A serine, the one that normally holds an acyl carrier protein's phosphopantetheine arm, lay at the center of this binding site, with acidic and hydrophobic side chains around it. The target was an acyl carrier protein from Actinomycetes, possibly one domain of a larger chain, and the binder was an 89-residue minibinder. All structures and binding effects described here were predicted by computation and should not be taken as experimental results.

Target sequence: MTTTTVLDELRSMLVQVLDQYGLDDVEITRETSFHDDLGLESIDLVTLGSLLVEHYGEHVNLAAFLAELDIDRVIALTVGDLVDFVIARVA

Starting binder: SNAEELGTLLDYVVLFHIARVHKNPEHAEEFLRFLDELGELPEQAEFARRLRAVLEDDSLSAEERFEAQVEVMFEDRAERRAREAAAAQ

Here is the predicted structure of the unmutated complex.
């Protein structure tokens, strides 16, 4: 499982989440922050977590990941952070 | 707006606490203290009250509590969106 493959799959999941905001052409990179760059509400991360479980299985548990972070890291969470989390769980 | 930005940040803090309590119930005391502070904000008082009620419901399993807390968050967003839609007319 490569970083590029996981990033592409997360982009596809994010398109589903971003559709409600009409943001279908936003550039998404490893450095893109969910809060600051995409303006996502925290429950959008819950939706994304469900998509992650559907795609990768229950061992990719976003809630368990968030519980390990300080609050500042949760607010600053980036797409790259999530890519790295997925790779660590599926590798 | 600053008020909208603060509300979004508080929702991230709520999710953080929900996740921590789900992983380890001992974190419930920290969440209760946060909910006391959140409830001091008039615009958040009902949201904080609902979250507290779910947290204090001893009949819920850990999974049921997590799902109920998330449902409160979805209800709060739906209510905010309904108010925004009404104001735009």
């Amino acid at each position: 499982m490569t970083t590029t493959t996981v990033l592409d799959e997360l982009r596809s999941m994010l398109v589903q989440v971003l559709d409600q905001y009409g943001l279908d052409d936003v550039e998404i990179t490893r450095e893109t922050s969910f809060h600051d760059d995409l303006g996502l509400e925290s429950i959008d991360l819950v939706t994304l977590g469900s998509l992650l479980v559907e795609h990768y299985g229950e061992h990719v548990n976003l809630a368990a990941f968030l519980a390990e972070l300080d609050i500042d890291r949760v607010i600053a969470l980036t797409v790259g952070d999530l890519v790295d989390f997925v790779i660590a769980r599926v590798a | 707006s600053n008020a909208e930005e603060l509300g979004t940040l508080l929702d991230y803090v709520v999710l953080f606490h929900i996740a921590r309590v789900h992983k380890n119930p001992e974190h419930a005391e920290e969440f209760l203290r946060f909910l006391d502070e959140l409830g001091e904000l008039p615009e958040q008082a009902e949201f904080a009250r609902r979250l507290r009620a779910v947290l204090e419901d001893d009949s819920l399993s850990a999974e049921e509590r997590f799902e109920a807390q998330v449902e409160v968050m979805f209800e709060d967003r739906a209510e905010r969106r309904a108010r925004e839609a009404a104001a735009a007319q």

Binder helix 1 ran past that serine, the target's S42, and reached the stretch from L66 to I75. Helix 4 covered the target's I43 and V46 and extended arginines toward its Q20, Y21, E41 and D44. Each mutant was made from, and compared with, the current lead, initially the starting binder.

## Mutant 1: Y12I

The binder's Y12, on helix 1, nestled among the target's H35, L40, E41, S42, L45, V74 and I75 and hydrogen-bonded to the L40 backbone. Replacing it with isoleucine was predicted to impair binding severely, and the mutation was dropped. No reliable bound arrangement emerged. Isoleucine lacks both the ring and the hydroxyl, and this version of the binder apparently depended on what they supplied.

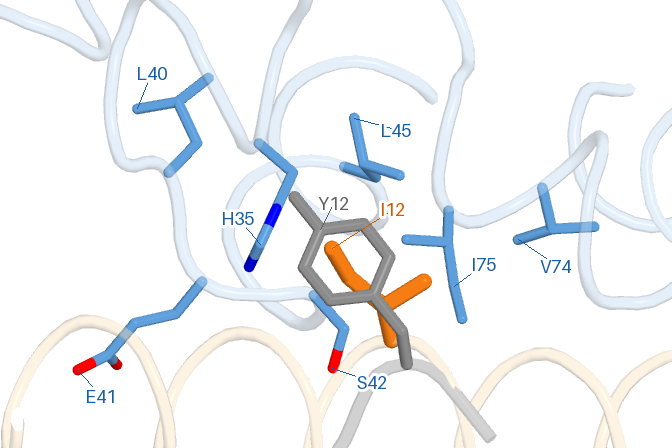
Y12I overlaid on the lead's pose, with the old side chain gray, the new one orange and target residues, including H35, L40 and S42, blue. The close-ups each come from a single predicted structure, whose polar contacts are dashed; the text goes by what most predictions agree on, which may be fewer bonds.

## Mutant 2: K23A

Farther along helix 1, K23 rested against the target's A67 and formed a salt bridge with its E68. Trimming it to alanine was predicted to improve binding, making this mutant the current lead. A23 only grazed A67, and the bridge was gone, so the contacts did not explain the gain. An exposed salt bridge may repay little of the cost of immobilizing a lysine.

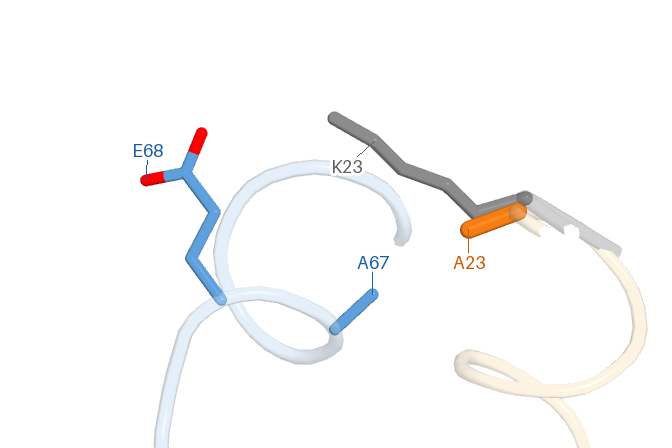
K23A beside the target's A67 and E68.

## Mutant 3: L9V

L9, on binder helix 1, leaned on the target's I75. Shortening it to valine left predicted binding essentially unchanged, and the lead kept leucine. V9 still reached I75, suggesting that either hydrophobic side chain could serve here.

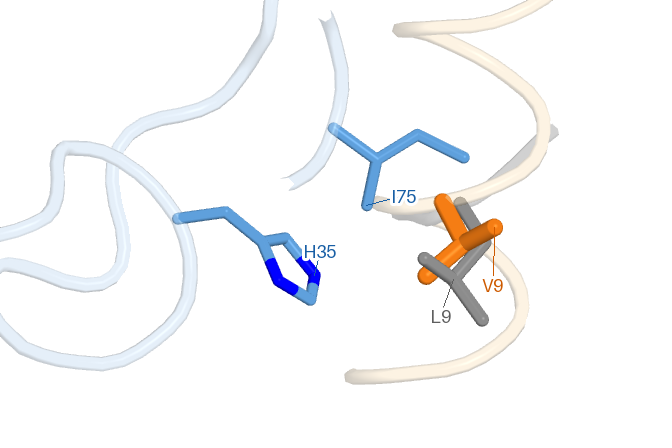
L9V with the target's H35 and I75.

## Mutant 4: Y12Q/V70I/R77L

These mutations spanned both contacting helices. Y12 sat against the target's loop at L40 and E41, while on helix 4, V70 touched the target's V46 and R77 lay against I43 and formed salt bridges with E41 and D44. The combination was predicted to impair binding sharply and was set aside.

The mutant could not be placed on the target with confidence. Losing the aromatic ring and the charge pairing could both have mattered, but no single mutation could be blamed.

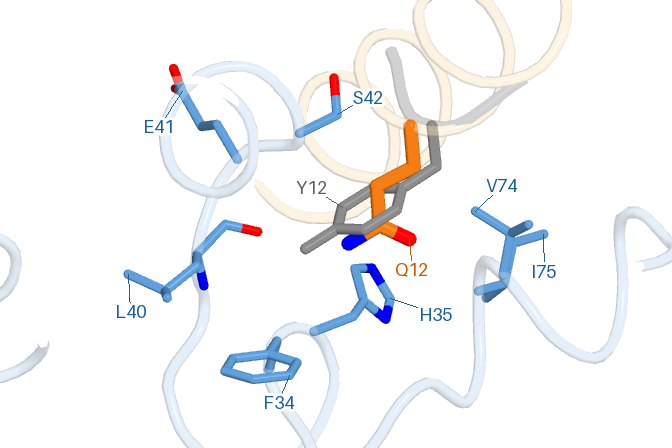
Y12Q overlaid on the lead's pose, near target residues including F34, H35 and L40.

## Mutant 5: Y12Q/A19L/E26G

Glutamine again replaced the loop-binding Y12. This time it accompanied changes at A19, which met the target's A63 and A67 from helix 1, and E26, a helix 2 residue with no persistent target contact. Binding was predicted to be greatly impaired, so the lead stood.

The bound geometry was again uncertain. Y12Q was a reasonable suspect, being common to both triple mutants, though leucine might have crowded the interface and glycine can destabilize a helix.

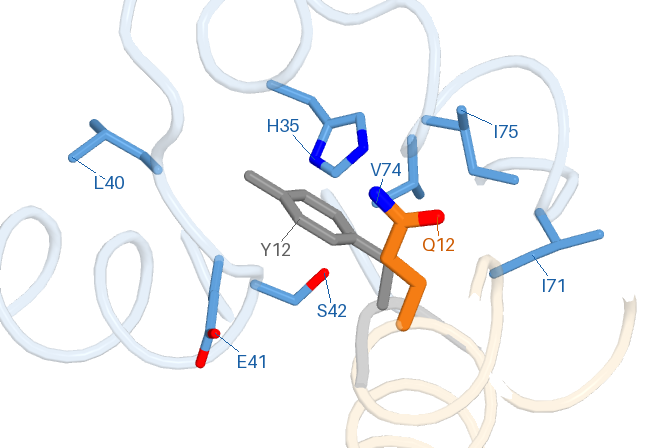
Y12Q among target residues including H35, S42 and I71.

## Mutant 6: R81N

R81, on binder helix 4, hydrogen-bonded to the target's Q20 and Y21. An asparagine here was predicted to impair binding and was not kept. N81 made no lasting contact with the target. Although asparagine can form hydrogen bonds, it was probably too short to span the gap.

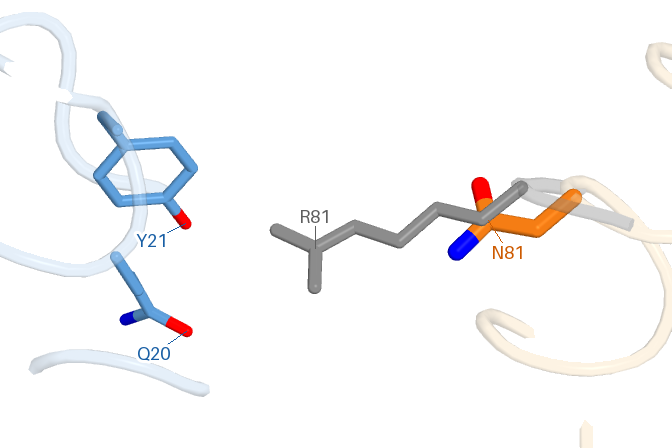
R81N with the target's Q20 and Y21.

## Mutant 7: T8K/A19V/A53E

On helix 1, T8 brushed the target's H35 and L40, and A19 touched its A63 and A67. A53, on helix 3, had no regular partner on the target. Together the mutations were predicted to improve binding, and all three joined K23A in the current lead.

K8 now lay against the target's E41, and V19 reached L66 as well as A63 and A67, while E53 stayed out of the interface. The binder's L15 lost its contact with L66, and its R20 eased away from A67. Valine may have filled the hydrophobic patch better, and lysine may have suited the acidic loop, but neither was tested alone.

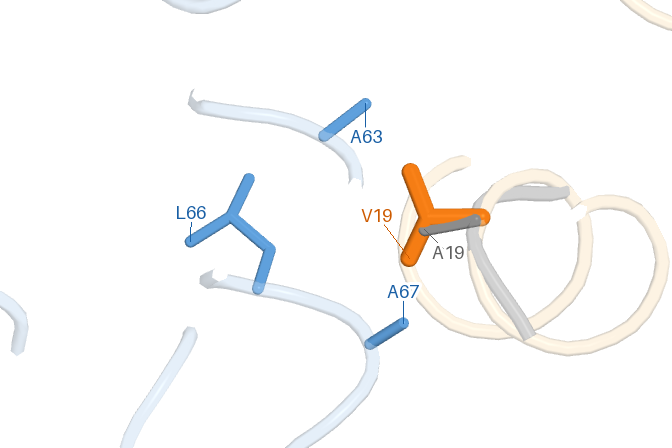
A19V facing the target's A63, L66 and A67.

## Mutant 8: Y12I

Isoleucine was tried in the new lead, where Y12 still hydrogen-bonded to the target's L40 backbone and touched H35, E41, S42, L45 and I75. The mutation was predicted to impair binding, though less drastically than before, and tyrosine stayed.

I12 contacted only H35 and I75. The binder's F16 picked up the target's V74, but V13 lost I71 and L15 lost V46. The smaller side chain seemed to leave helix 1 less well seated in this background.

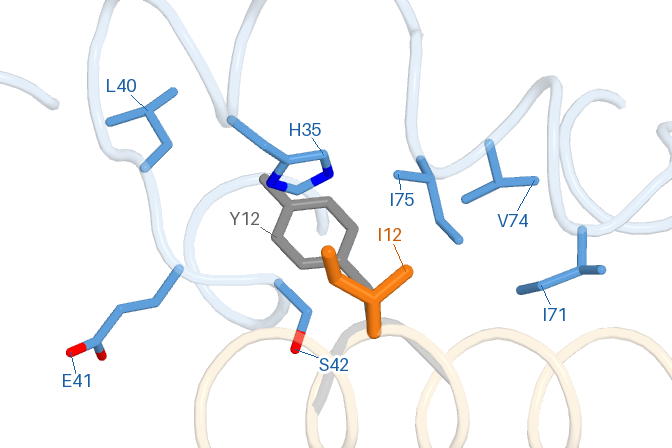
Y12I amid target residues including H35, L40 and I75.

## Mutant 9: Y12T/F16A/V19A

Three helix 1 side chains shrank at once: Y12 at the target's L40 loop, F16 against its D70 and I71, and V19 against its A63, L66 and A67. This was predicted to impair binding heavily, and none of the changes advanced.

T12 hydrogen-bonded to the target's S42 and touched V74, A16 had no stable contact, and A19 retained only A67. The binder's D11 also came close to the like-charged target residue E41. The combined loss of nonpolar surface probably outweighed the new hydrogen bond.

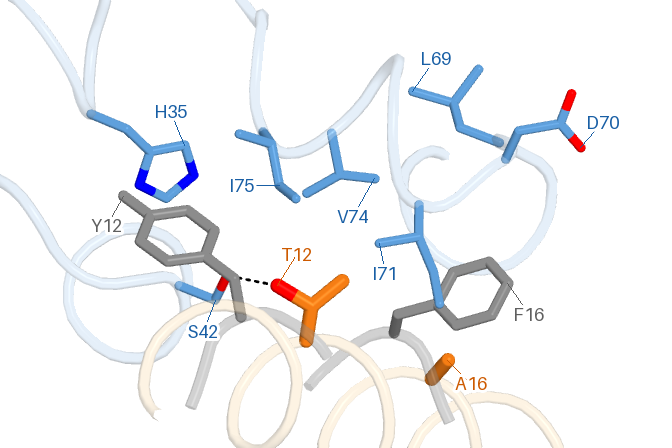
Y12T and F16A with target residues including S42, D70, I71 and V74.

## Mutant 10: R20E

R20, on binder helix 1, made only glancing contact with the target's A67. Reversing its charge was predicted to impair binding, so arginine remained.

E20 skimmed the target's A67 and L69. Elsewhere, the binder's D11 gained hydrogen bonds to S42, and its L15 lost contact with L45. These shifts offered no clear explanation, but another negative charge may have been unwelcome near the target's E68 and D70.

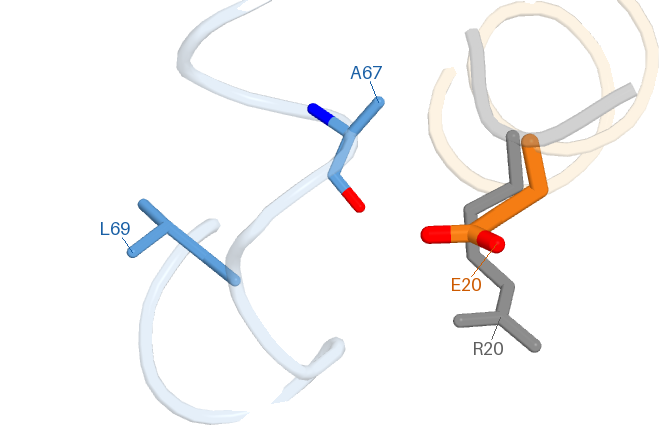
R20E near the target's A67 and L69.

## Mutant 11: V19W/R20W/F74L

Tryptophans replaced V19, which sat on the target's A63, L66 and A67, and R20, at the fringe of A67. On helix 4, leucine replaced F74, which covered the target's I43. The set was predicted to impair binding profoundly and was discarded.

No dependable model of the complex resulted. Adjacent tryptophans may have been too bulky for helix 1 to settle, although weaker packing at position 74 could also have contributed.

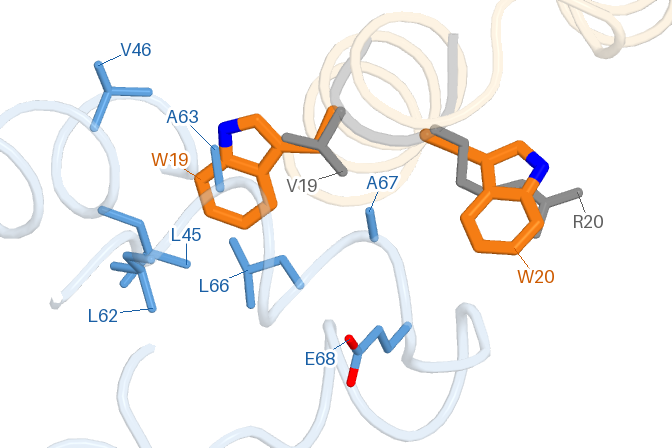
V19W and R20W overlaid on the lead's pose, by target residues including A63, L66 and A67.

## Mutant 12: K8R

The binder's K8 lay along the target's E41. Exchanging it for arginine made no appreciable difference to predicted binding, and lysine was retained. R8 hydrogen-bonded to the backbones of the target's H35 and L40 and touched H35, G39 and E41. New polar contacts replace bonds to water, which may be why these brought no net benefit.

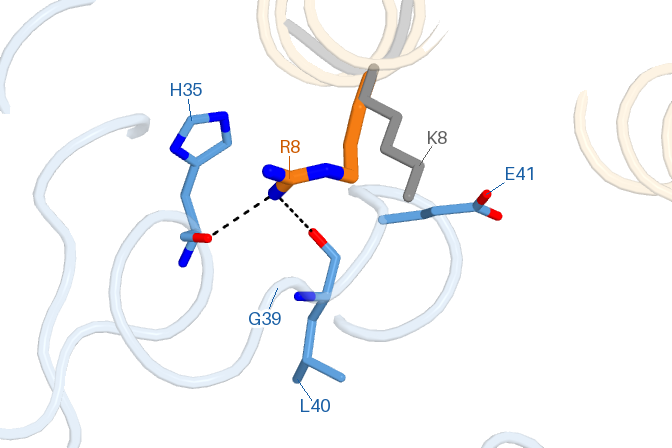
K8R alongside the target's H35, G39, L40 and E41.

## Mutant 13: D11A/F16I/R77P

On helix 1, the backbone of D11 hydrogen-bonded to the target's S42, and F16 covered D70 and I71. On helix 4, R77 engaged the target's Y21, E41, I43 and D44. Mutating all three was predicted to impair binding drastically, leaving the lead unchanged.

The binder had no well-defined placement. Proline probably disturbed helix 4 while removing its salt bridges to D44 and E41 at this position, but that effect could not be separated from the other changes.

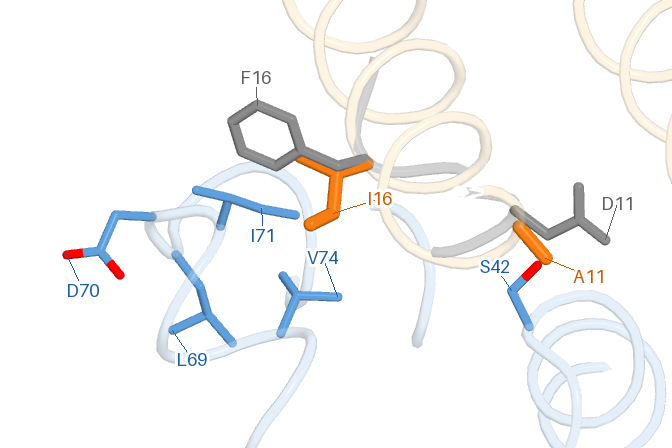
F16I and D11A overlaid on the lead's pose, with target residues including S42, D70 and I71.

## Mutant 14: K8F/R77K/R80K

All three original residues met the target's E41, K8 through packing and the helix 4 arginines through salt bridges. R77 also paired with D44, hydrogen-bonded to Y21 and touched I43. These substitutions were predicted to impair binding strongly and were not adopted.

F8 contacted the target's H35 and E41. K77 held on to E41 and I43 but lost D44 and Y21, K80 disengaged, and the binder's R81 lost its hydrogen bond to Q20. Lysine probably could not reproduce the reach and branched hydrogen bonding of arginine, though K8F might have shared the blame.

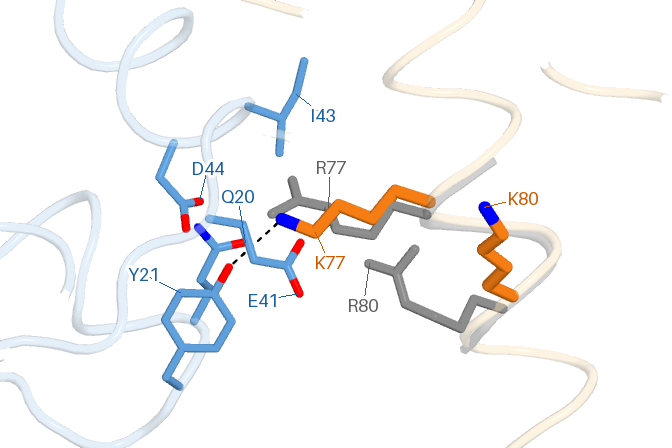
R77K and R80K opposite the target's Q20, Y21, E41, I43 and D44.

## Mutant 15: R20V

The binder's R20, lightly touching the target's A67, was next changed to valine. Predicted binding held about level, and the lead was not replaced. V20 likewise just brushed A67, while the binder's F16 gained contacts with L69 and V74. Positive charge thus seemed dispensable here, suggesting that the R20E penalty came from introducing an acid.

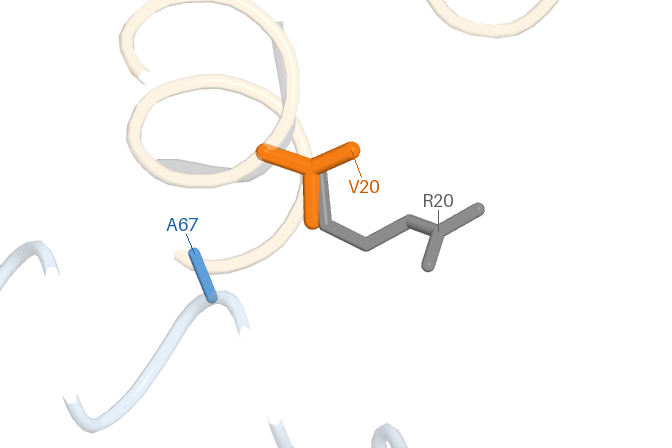
R20V next to the target's A67.

## Mutant 16: D11R

D11, on binder helix 1, used its backbone to hydrogen-bond to the target's S42. Switching to arginine was predicted to improve binding, and D11R was carried into the current lead.

R11 preserved the backbone bond, while the binder's R77 lost its salt bridge to E41. No new contact accounted for the gain. A plausible reason was longer-range electrostatics, since an acid had become a base near the target's acidic E41.

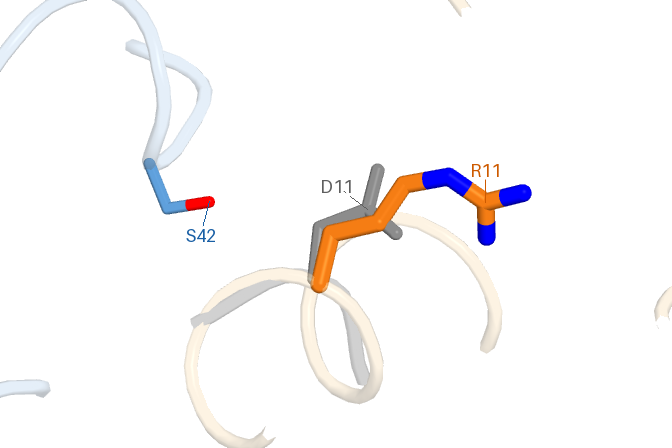
D11R at the target's S42.

## Mutant 17: Y12I

With arginine now beside it, Y12 was once more changed to isoleucine. The tyrosine had touched the target's H35, L40, E41, S42 and I75 and kept its hydrogen bond to the L40 backbone. This time predicted binding was roughly unaffected, and the lead stayed as it was.

I12 met the target's H35, S42, V74 and I75. The binder's F16 gained V74 and R20 settled against A67, while K8 lost E41, L15 lost V46 and F66 lost A63. These exchanges did not readily explain the tolerance. Only D11R distinguished this mutant from mutant 8, so it may have reduced the binder's reliance on tyrosine.

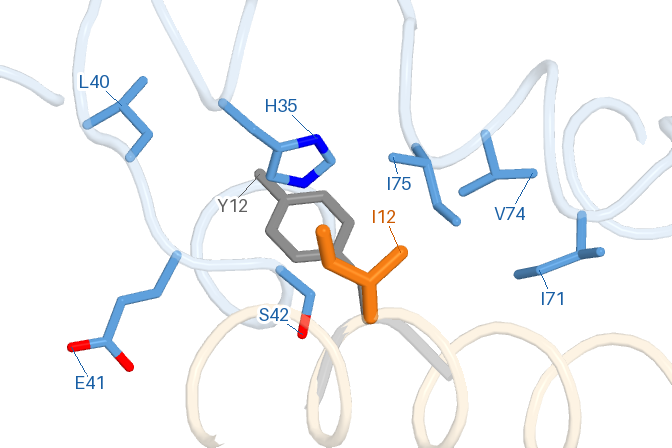
Y12I with target residues including H35, S42, V74 and I75.

## Mutant 18: L9V

The binder's L9, still resting on the target's I75, was again shortened to valine. The change was predicted neither to improve nor to impair binding noticeably, and leucine was kept. V9 made only faint contact with H35 and I75, while the binder's R20 gained packing against A67 and K8 lost E41. Close packing at position 9 appeared to contribute little.

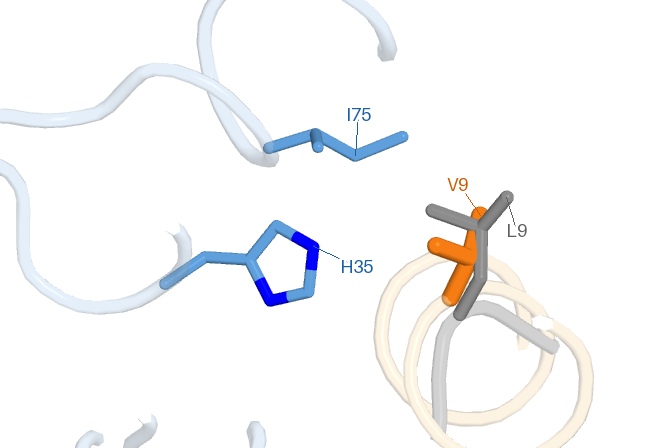
L9V near the target's H35 and I75.

## The final design and the target's preferences

The best design overall was mutant 16, carrying T8K/D11R/A19V/K23A/A53E. Together these mutations were predicted to improve binding greatly over the starting binder, and the interface was modelled with confidence.

Final binder: SNAEELGKLLRYVVLFHIVRVHANPEHAEEFLRFLDELGELPEQAEFARRLREVLEDDSLSAEERFEAQVEVMFEDRAERRAREAAAAQ

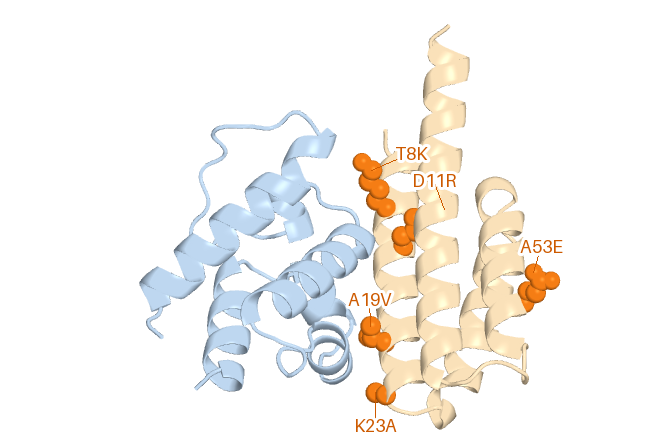
The whole final complex, with the target pale blue, the binder pale orange and side chains that differ from the start as orange spheres.

On helix 1, the predictions favored a hydrophobic face, with Y12 against the target's loop at L40, L15 on L45 and V46, F16 on D70 and I71, and V19 on A63, L66 and A67. Tyrosine was the safest choice at position 12, since isoleucine matched it only after D11R. An aromatic ring at 16 and a compact nonpolar residue at 19 looked preferable, though that evidence came from combined mutations. Position 8 accepted lysine or arginine, position 9 accepted leucine or valine, and alanine beat lysine at 23.

On helix 4, the favored design covered the target's I43 and V46 with V70, M73 and F74, and used arginines at 77, 80 and 81 to reach its Q20, Y21, E41 and D44. Overall, the predictions argued against acids at binder positions 11 and 20 and a short side chain at 81. They also disfavored combinations that replaced R77, stripped bulk from the helix 1 face or loaded it with tryptophans.